# Nanobody replacements against a streptococcal PemK/MazF toxin

A tryptophan, set on a strand among tyrosines and basic residues, was the most distinctive feature of the binding site. The target was a PemK/MazF family toxin from a type II toxin-antitoxin system of Streptococcus. All structures and binding effects were computed with a model, not measured.

Target sequence: MKISFEKGKLGKLSQGDLVWLDPNPVQGHEQGNYRPYVVISREETNRSNVVTLLPLTKTERKLPFRYPVEFSKYRGWVVIDQPRAFDLRDRFYQFDDEEFLSKAELGDILGRFKAIFF

Starting nanobody: QVQLVESGGGSVQAGGSLRLSCVASGDISNIIAYGWFRQAPGKEREGVAALITSTGTAYYADSVKGRFTVSLDNAKNTVYLQMNSLKPEDTALYYCAALKAVTTGKTYDELKMYWGQGTQVTVSA

The two are predicted to dock like this:
């Protein structure tokens, strides 16, 4: 497991990586509450530190925009219809480069994502 | 809840050394990493070092590699930062942090970061 505590230094995220970040960090007396996401933006774009992510949820809903996934430390559904963009220069995040979607899973998710938005 | 208390800060001349300590208490189960962060006046808080509790693997910011060493004494629940060859640009308020996993069975539900109040390090030229 690799954990980054450095802001703005990670353009190494690849499509399908599991990432934990706080979508709404509180300034001052903050206690970070890190939520899981998957990376869908390309590694080349991620080097600018602005990444596009899909949230993960443990709430099951039988919708075409909910894709079941299992990582070693997380089981749930990718929420394909709710993309989020984050600038990682302004926040801490955690990832494990051994926690990622298979090629088949990533392909299916990206195909459904394209069908929603294009 | 996790409580973190730092100590060992102070003033030192350039080239000197300090050792920071951070004692973790409270519900310290499932802490997956400890970290040291720092914030200089007028700058953003930055990561300095991190230690993975399961493997003992350490990570360092480029600016401190080879000069700082992070370590953990599990028996005392104490994380250390040994700072050698200190420079004026190392002057900052240093914070201990703990990353705790909130779990259901073997899976993570979320990760929570807990922070200490900080200890001042001042390095004079």
């Amino acid at each position: 497991m690799k954990i980054s505590f450095e802001k703005g230094k990670l353009g190494k995220l690849s499509q399908g990586d599991l990432v934990w970040l706080d979508p709404n960090p509180v300034q001052g007396h903050e206690q970070g509450n890190y939520r899981p996401y998957v990376v869908i933006s390309r590694e080349e774009t991620n080097r600018s530190n602005v990444v596009t992510l899909l949230p993960l949820t443990k709430t099951e809903r039988k919708l075409p925009f909910r894709y079941p996934v299992e990582f070693s430390k997380y089981r749930g559904w990718v929420v394909i219809d709710q993309p989020r963009a984050f600038d990682l220069r302004d926040r801490f995040y955690q990832f494990d480069d051994e926690e990622f979607l298979s090629k088949a899973e990533l392909g299916d998710i990206l195909g459904r994502f394209k069908a929603i938005f294009f | 809840q996790v409580q973190l208390v730092e100590s060992g800060g102070g003033s030192v001349q350039a080239g000197g050394s300090l050792r920071l300590s951070c004692v973790a208490s409270g519900d310290i189960s499932n802490i997956i990493a400890y970290g040291w962060f720092r914030q200089a006046p007028g700058k953003e808080r930055e990561g300095v070092a991190a230690l993975i509790t399961s493997t003992g693997t350490a990570y360092y910011a480029d600016s401190v590699k080879g000069r700082f060493t992070v370590s953990l004494d599990n028996a005392k629940n104490t994380v250390y930062l040994q700072m050698n060859s200190l420079k004026p640009e190392d002057t900052a308020l240093y914070y201990c942090a703990a990353l705790k996993a909130v779990t259901t069975g073997k899976t993570y539900d979320e990760l929570k970061m807990y922070w200490g109040q900080g200890t001042q390090v001042t390095v004079s030229a």

Numbering is sequential along each chain, with no antibody scheme. In the starting binder, Y108 and L111 of CDR3 lay against that tryptophan, target W20, while CDR2 met the target's N-terminal loop. Each mutant was made from and compared with the parent, the best design so far.

## Mutant 1

A50→H in CDR2 with E110→F in CDR3 was predicted to improve binding. H50 kept alanine's contact with target F5 and added packing on I3 and a hydrogen bond to its backbone. F110 rested on target N33, which glutamate had only grazed. Either could have helped by filling space, and both were carried forward.

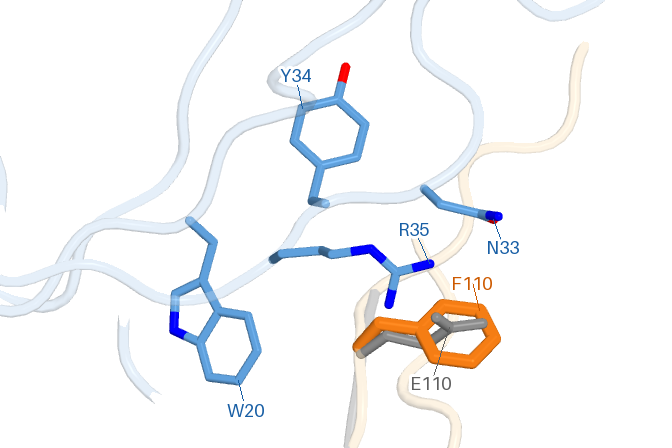
E110→F beside target W20, N33, Y34 and R35, with the old side chain gray, the new one orange and the target blue. These views use one predicted model apiece and draw its polar contacts as dashes; the text goes by what most predictions agree on, which may be fewer bonds.

## Mutant 2

Predicted binding was weaker with I32→V, H50→N, I52→L and L99→M. In CDR1, V32 fell short of target M1. N50 gave up both contacts with target I3, although L52 still touched that residue, and M99 traded target I3 and Q94 for F5 and Y34. A looser hold on the N-terminus may explain the loss.

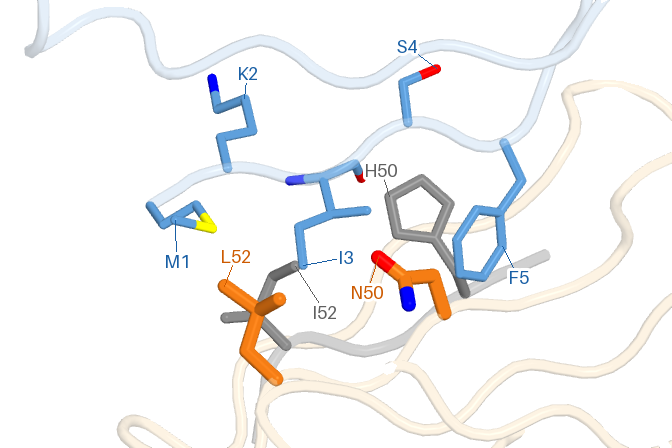
H50→N and I52→L beside target M1 to F5.

## Mutant 3

I52→T with T104→V was predicted to be beneficial. T52 exchanged packing on target I3 for a hydrogen bond to the M1 backbone. In CDR3, V104 reached target K58, whose long aliphatic stem plausibly suits valine, while binder D109 went from a salt bridge to packing with that lysine. Both replacements entered the parent.

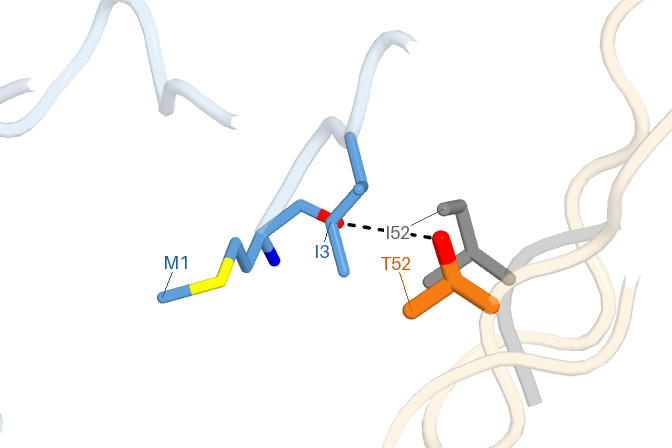
I52→T beside target M1 and I3.

## Mutant 4

The CDR3 pair V102→I and T103→I was predicted to be neutral. Neither position held a steady target contact before or after, and gains and losses elsewhere apparently balanced. The parent was retained.

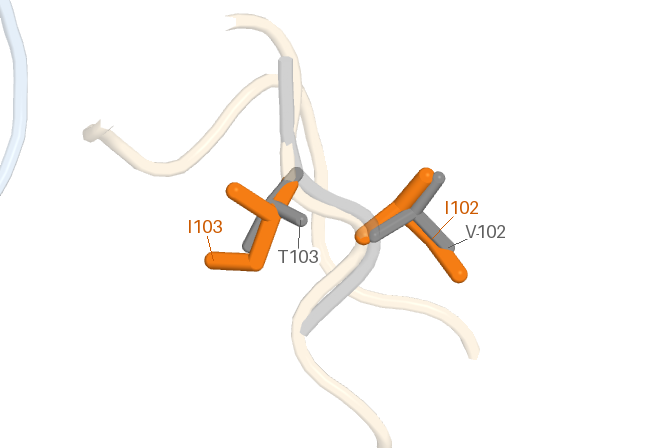
V102→I and T103→I, with no target residue near enough to draw.

## Mutant 5

Together, binder I32→V, Y34→R, Y59→R and D109→S were predicted to impair binding. V32 lost target M1, and R59 in CDR2 lost tyrosine's packing on K2. S109 still met target K58, while CDR1 position 34 stayed out of contact. Added positive charge may also have suited this lysine-rich site poorly.

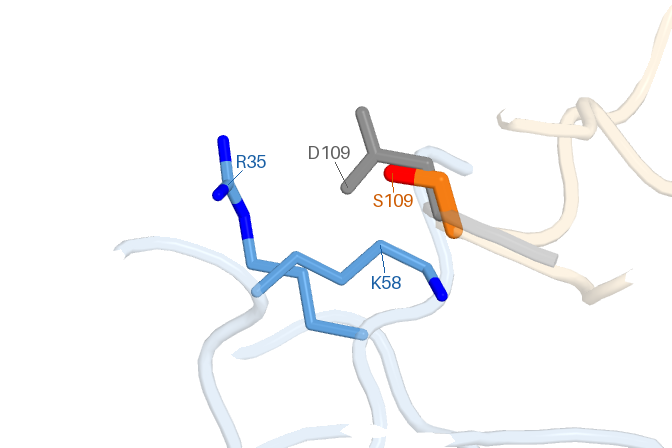
D109→S beside target R35 and K58.

## Mutant 6

I32→V with Y108→I was predicted to be highly deleterious. I108 kept its contacts with target W20 and K73, but hydrogen bonds to K58 vanished from both its backbone and binder T107. The tyrosine ring may position this stretch of CDR3, although V32 also loosened on target M1.

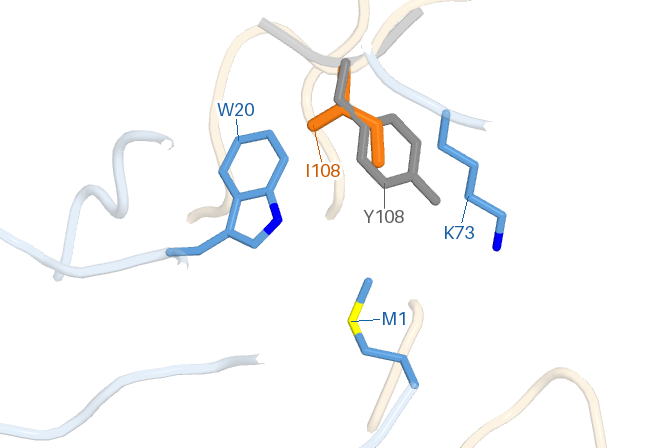
Y108→I beside target M1, W20 and K73.

## Mutant 7

Predicted binding was far weaker after I32→F, Y59→T, F110→L and L111→Y. The parent's residues had covered target M1, K2, W20 and the N33 to R35 strand. The mutant could not be placed reliably, so its contacts offered no explanation.

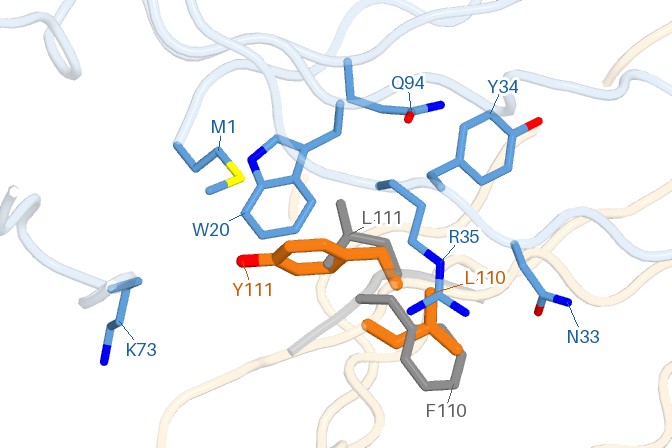
L111→Y and F110→L laid onto the parent's pose, near target W20, N33, Y34 and R35.

## Mutant 8

Binder I32→F, Y34→A, D109→P and L111→I were predicted to destabilize the complex severely. No dependable arrangement emerged. Proline may have distorted the CDR3 backbone between its contacts with target K58 and W20, but no replacement was isolated.

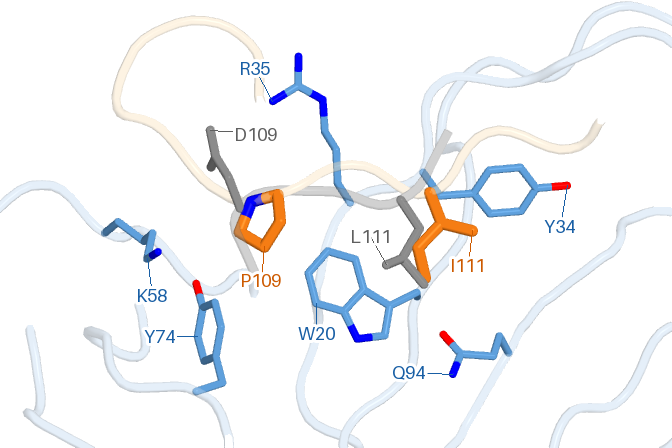
L111→I and D109→P near target W20, Y34, R35 and K58.

## Mutant 9

Binder Y34→R with L111→I was predicted to be very damaging. I111 kept target W20 and the backbone hydrogen bond with target Y34, but no longer packed on that tyrosine. Because R34 made no steady contact and had appeared in the less damaged mutant 5, isoleucine's branching near the backbone was the likelier cause.

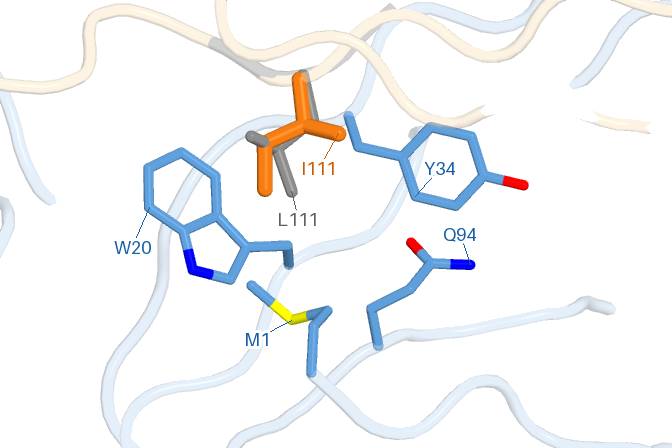
L111→I beside target M1, W20, Y34 and Q94.

## Mutant 10

Y59→F with L111→F was predicted to impair binding greatly. F59 lost target K2, whereas F111 added M1 and Q94 to leucine's contacts. Binder T52 lost its hydrogen bond to target M1, and binder F110 left R35. The larger ring may have displaced its neighbours, though the missing hydroxyl at 59 could also have mattered.

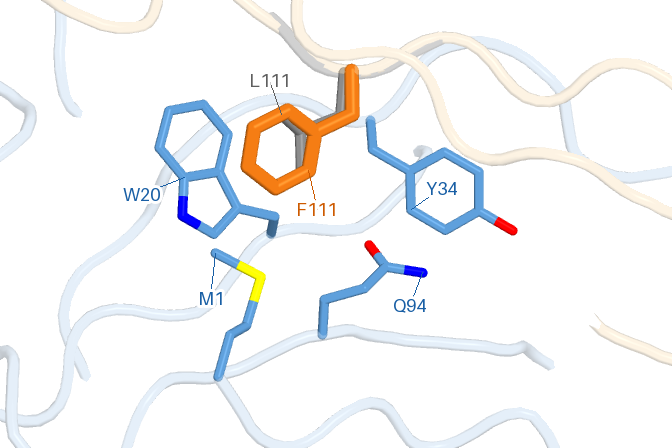
L111→F beside target M1, W20, Y34 and Q94.

## Mutant 11

Predicted binding was stronger with G35→S, V102→I, T103→I and F110→Y. Y110 packed on target N33 and R35 as phenylalanine had, while S35 in CDR1 and both isoleucines made no steady contact. Binder T107 gained target K73 and Y74, and the hydrogen bond from binder H50 moved from I3 to M1. The isoleucines had been neutral in mutant 4, suggesting that S35 or the more polar ring at 110 contributed. All four were carried forward.

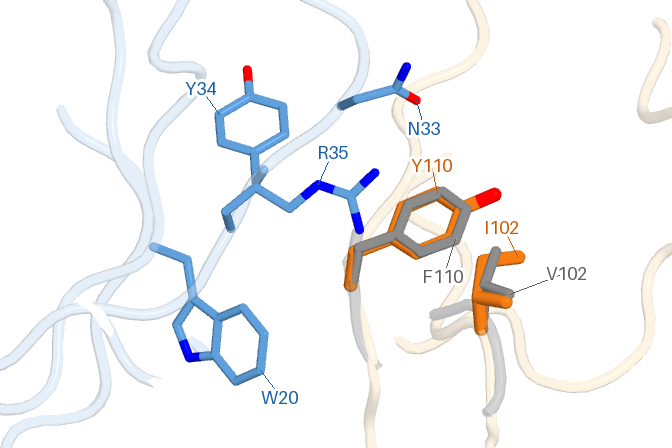
F110→Y and V102→I, with target W20, N33, Y34 and R35.

## Mutant 12

Y108→W with D109→M was predicted to be strongly deleterious. Y108 had packed on target W20 and K73, with backbone hydrogen bonds to K58 and K73, and D109 had leaned on K58. The mutant's placement was uncertain, so crowding by the larger residues remained a guess.

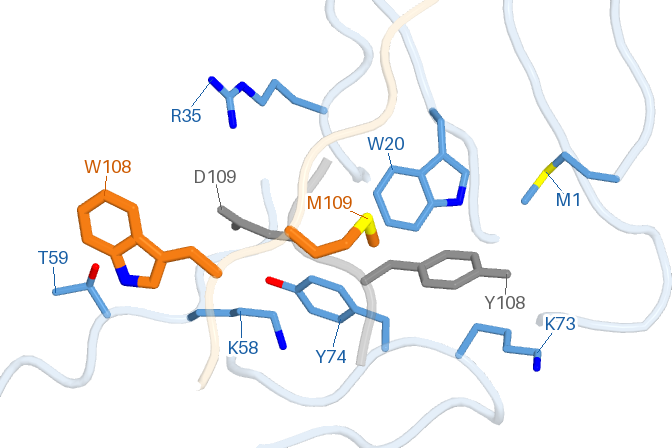
Y108→W and D109→M laid onto the parent's pose, near target W20, K58 and K73.

## Mutant 13

H50→W, Y59→A, L111→F and M113→H gave much weaker predicted binding. They altered residues that had held the target's N-terminal loop, W20 and the G32 backbone, and no trustworthy pose resulted. L111→F, shared with mutant 10, was one suspect among several.

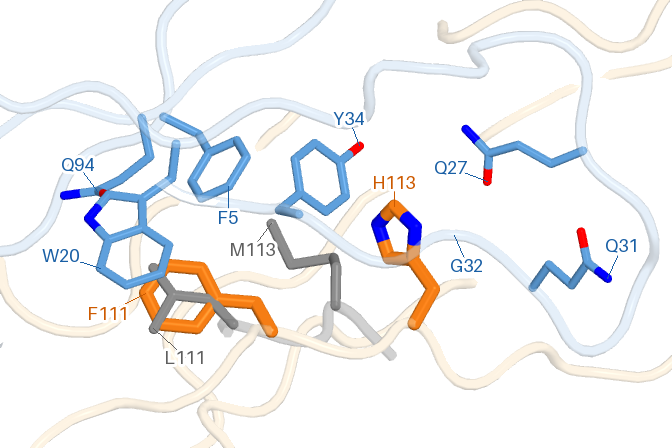
L111→F and M113→H near target W20, G32, Y34 and Q94.

## Mutant 14

The combination of Y59→R, L99→I, T107→F and Y108→E was predicted to be severely damaging. The old residues had contacted target K2, F5, Q94, W20, K58 and K73 to R75, and the new contacts could not be assigned. Swapping a ring for a charge beside W20 was plausibly costly.

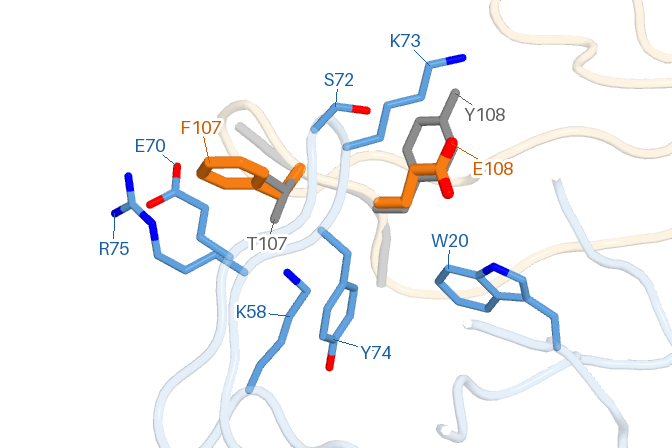
T107→F and Y108→E near target W20, K58, K73, Y74 and R75.

## Mutant 15

T53→V with T107→L was predicted to destabilize the complex. CDR2 position 53 stayed out of contact. L107 packed on target K73 and R75 but, lacking a hydroxyl, lost threonine's hydrogen bonds to K58 and the R75 backbone. Perhaps as a result, the binder shifted, and its framework E44 lost a salt bridge with target K7.

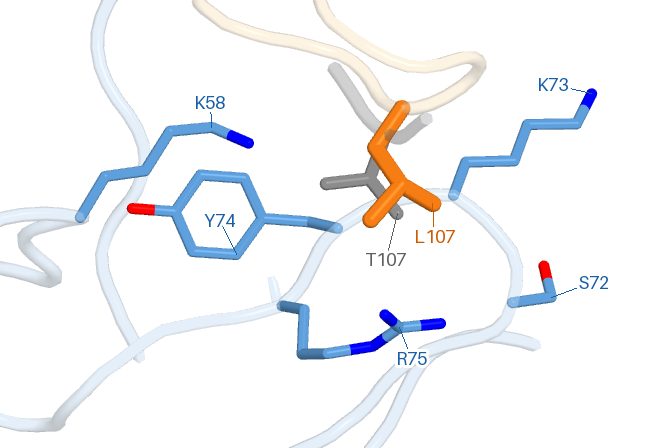
T107→L beside target K58, K73, Y74 and R75.

## Mutant 16

With Y59→W and Y110→S, predicted binding was weaker. W59 kept target F5 but exchanged K2 for E6, and the small S110 kept R35 but lost N33. Either loss could have mattered, and a new salt bridge from binder R45 to target E30 did not compensate.

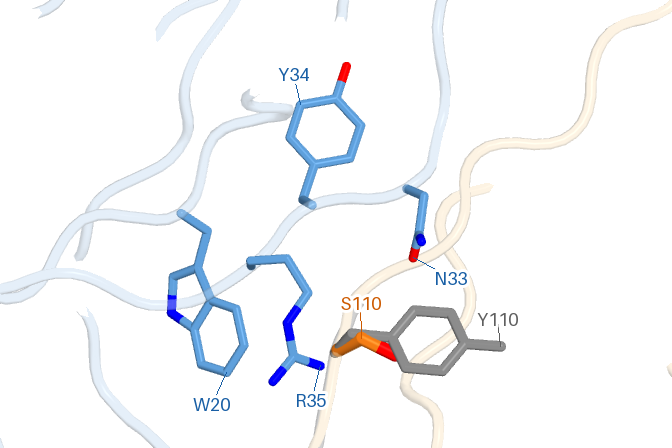
Y110→S beside target W20, N33, Y34 and R35.

## Mutant 17

Y59→I with D109→N was predicted to impair binding sharply. Y59 had covered target K2 and F5, and D109 had sat against K58. Losing the ring, or the negative charge near that lysine, may have been responsible, but the pose was too uncertain to tell.

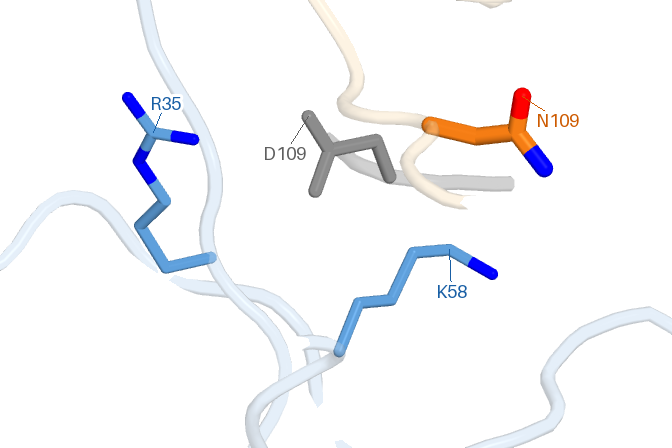
D109→N laid onto the parent's pose, near target R35 and K58.

## Mutant 18

Y108→K with Y110→F was predicted to be highly damaging. No reliable complex was obtained. Phenylalanine at 110 had packed on target N33 and R35 in earlier parents, so suspicion fell on K108, which removed a ring from target W20 and brought positive charge near K58 and K73.

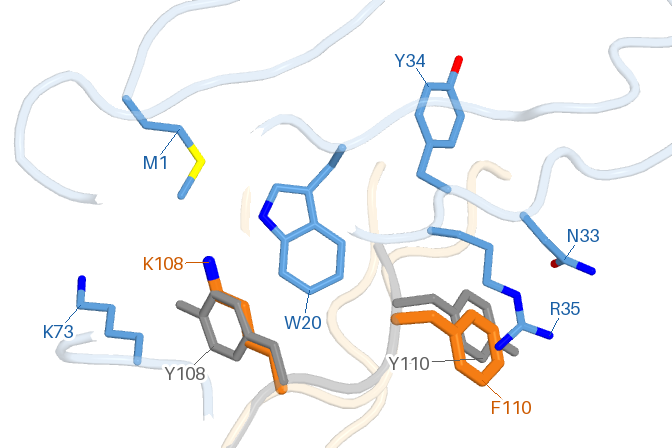
Y108→K and Y110→F near target W20, N33, R35 and K73.

## The best design and what the target favored

Mutant 11 was best overall, with far stronger predicted binding than the start and a confidently modelled interface. It carried G35→S, A50→H, I52→T, V102→I, T103→I, T104→V and E110→Y.

Final sequence: QVQLVESGGGSVQAGGSLRLSCVASGDISNIIAYSWFRQAPGKEREGVAHLTTSTGTAYYADSVKGRFTVSLDNAKNTVYLQMNSLKPEDTALYYCAALKAIIVGKTYDYLKMYWGQGTQVTVSA

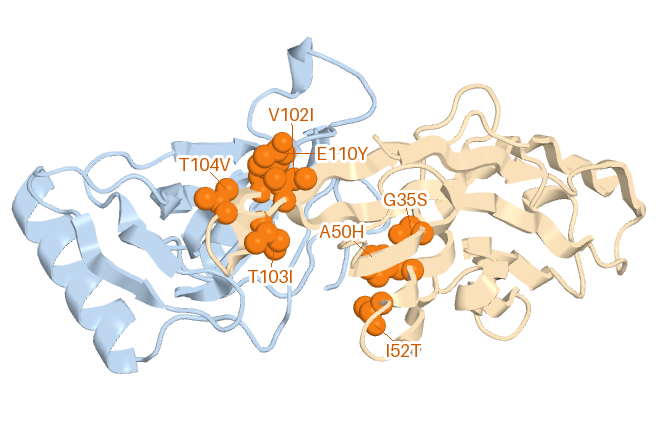
The final complex, with the target pale blue, the binder pale orange and side chains that differ from the start as orange spheres.

The predictions favored a closely fitted CDR3, with Y108 and L111 on target W20 and backbone hydrogen bonds to target K73, Y34 and G32. Around target K58 they favored a small hydroxyl side chain at binder 107, valine at 104 and aspartate at 109. An aromatic ring at 110 suited target N33 and R35. Along the target's N-terminal loop, the preferred binder residues were hydrophobic I32, hydrogen-bonding H50 and aromatic Y59, supported by framework F37, E44 and G47.

The predictions argued most strongly against replacing Y108 or L111, even with similar side chains, and also against replacing Y59 or D109 or removing the T107 hydroxyl. Every mutant combined replacements, so these preferences for single positions remain inferences.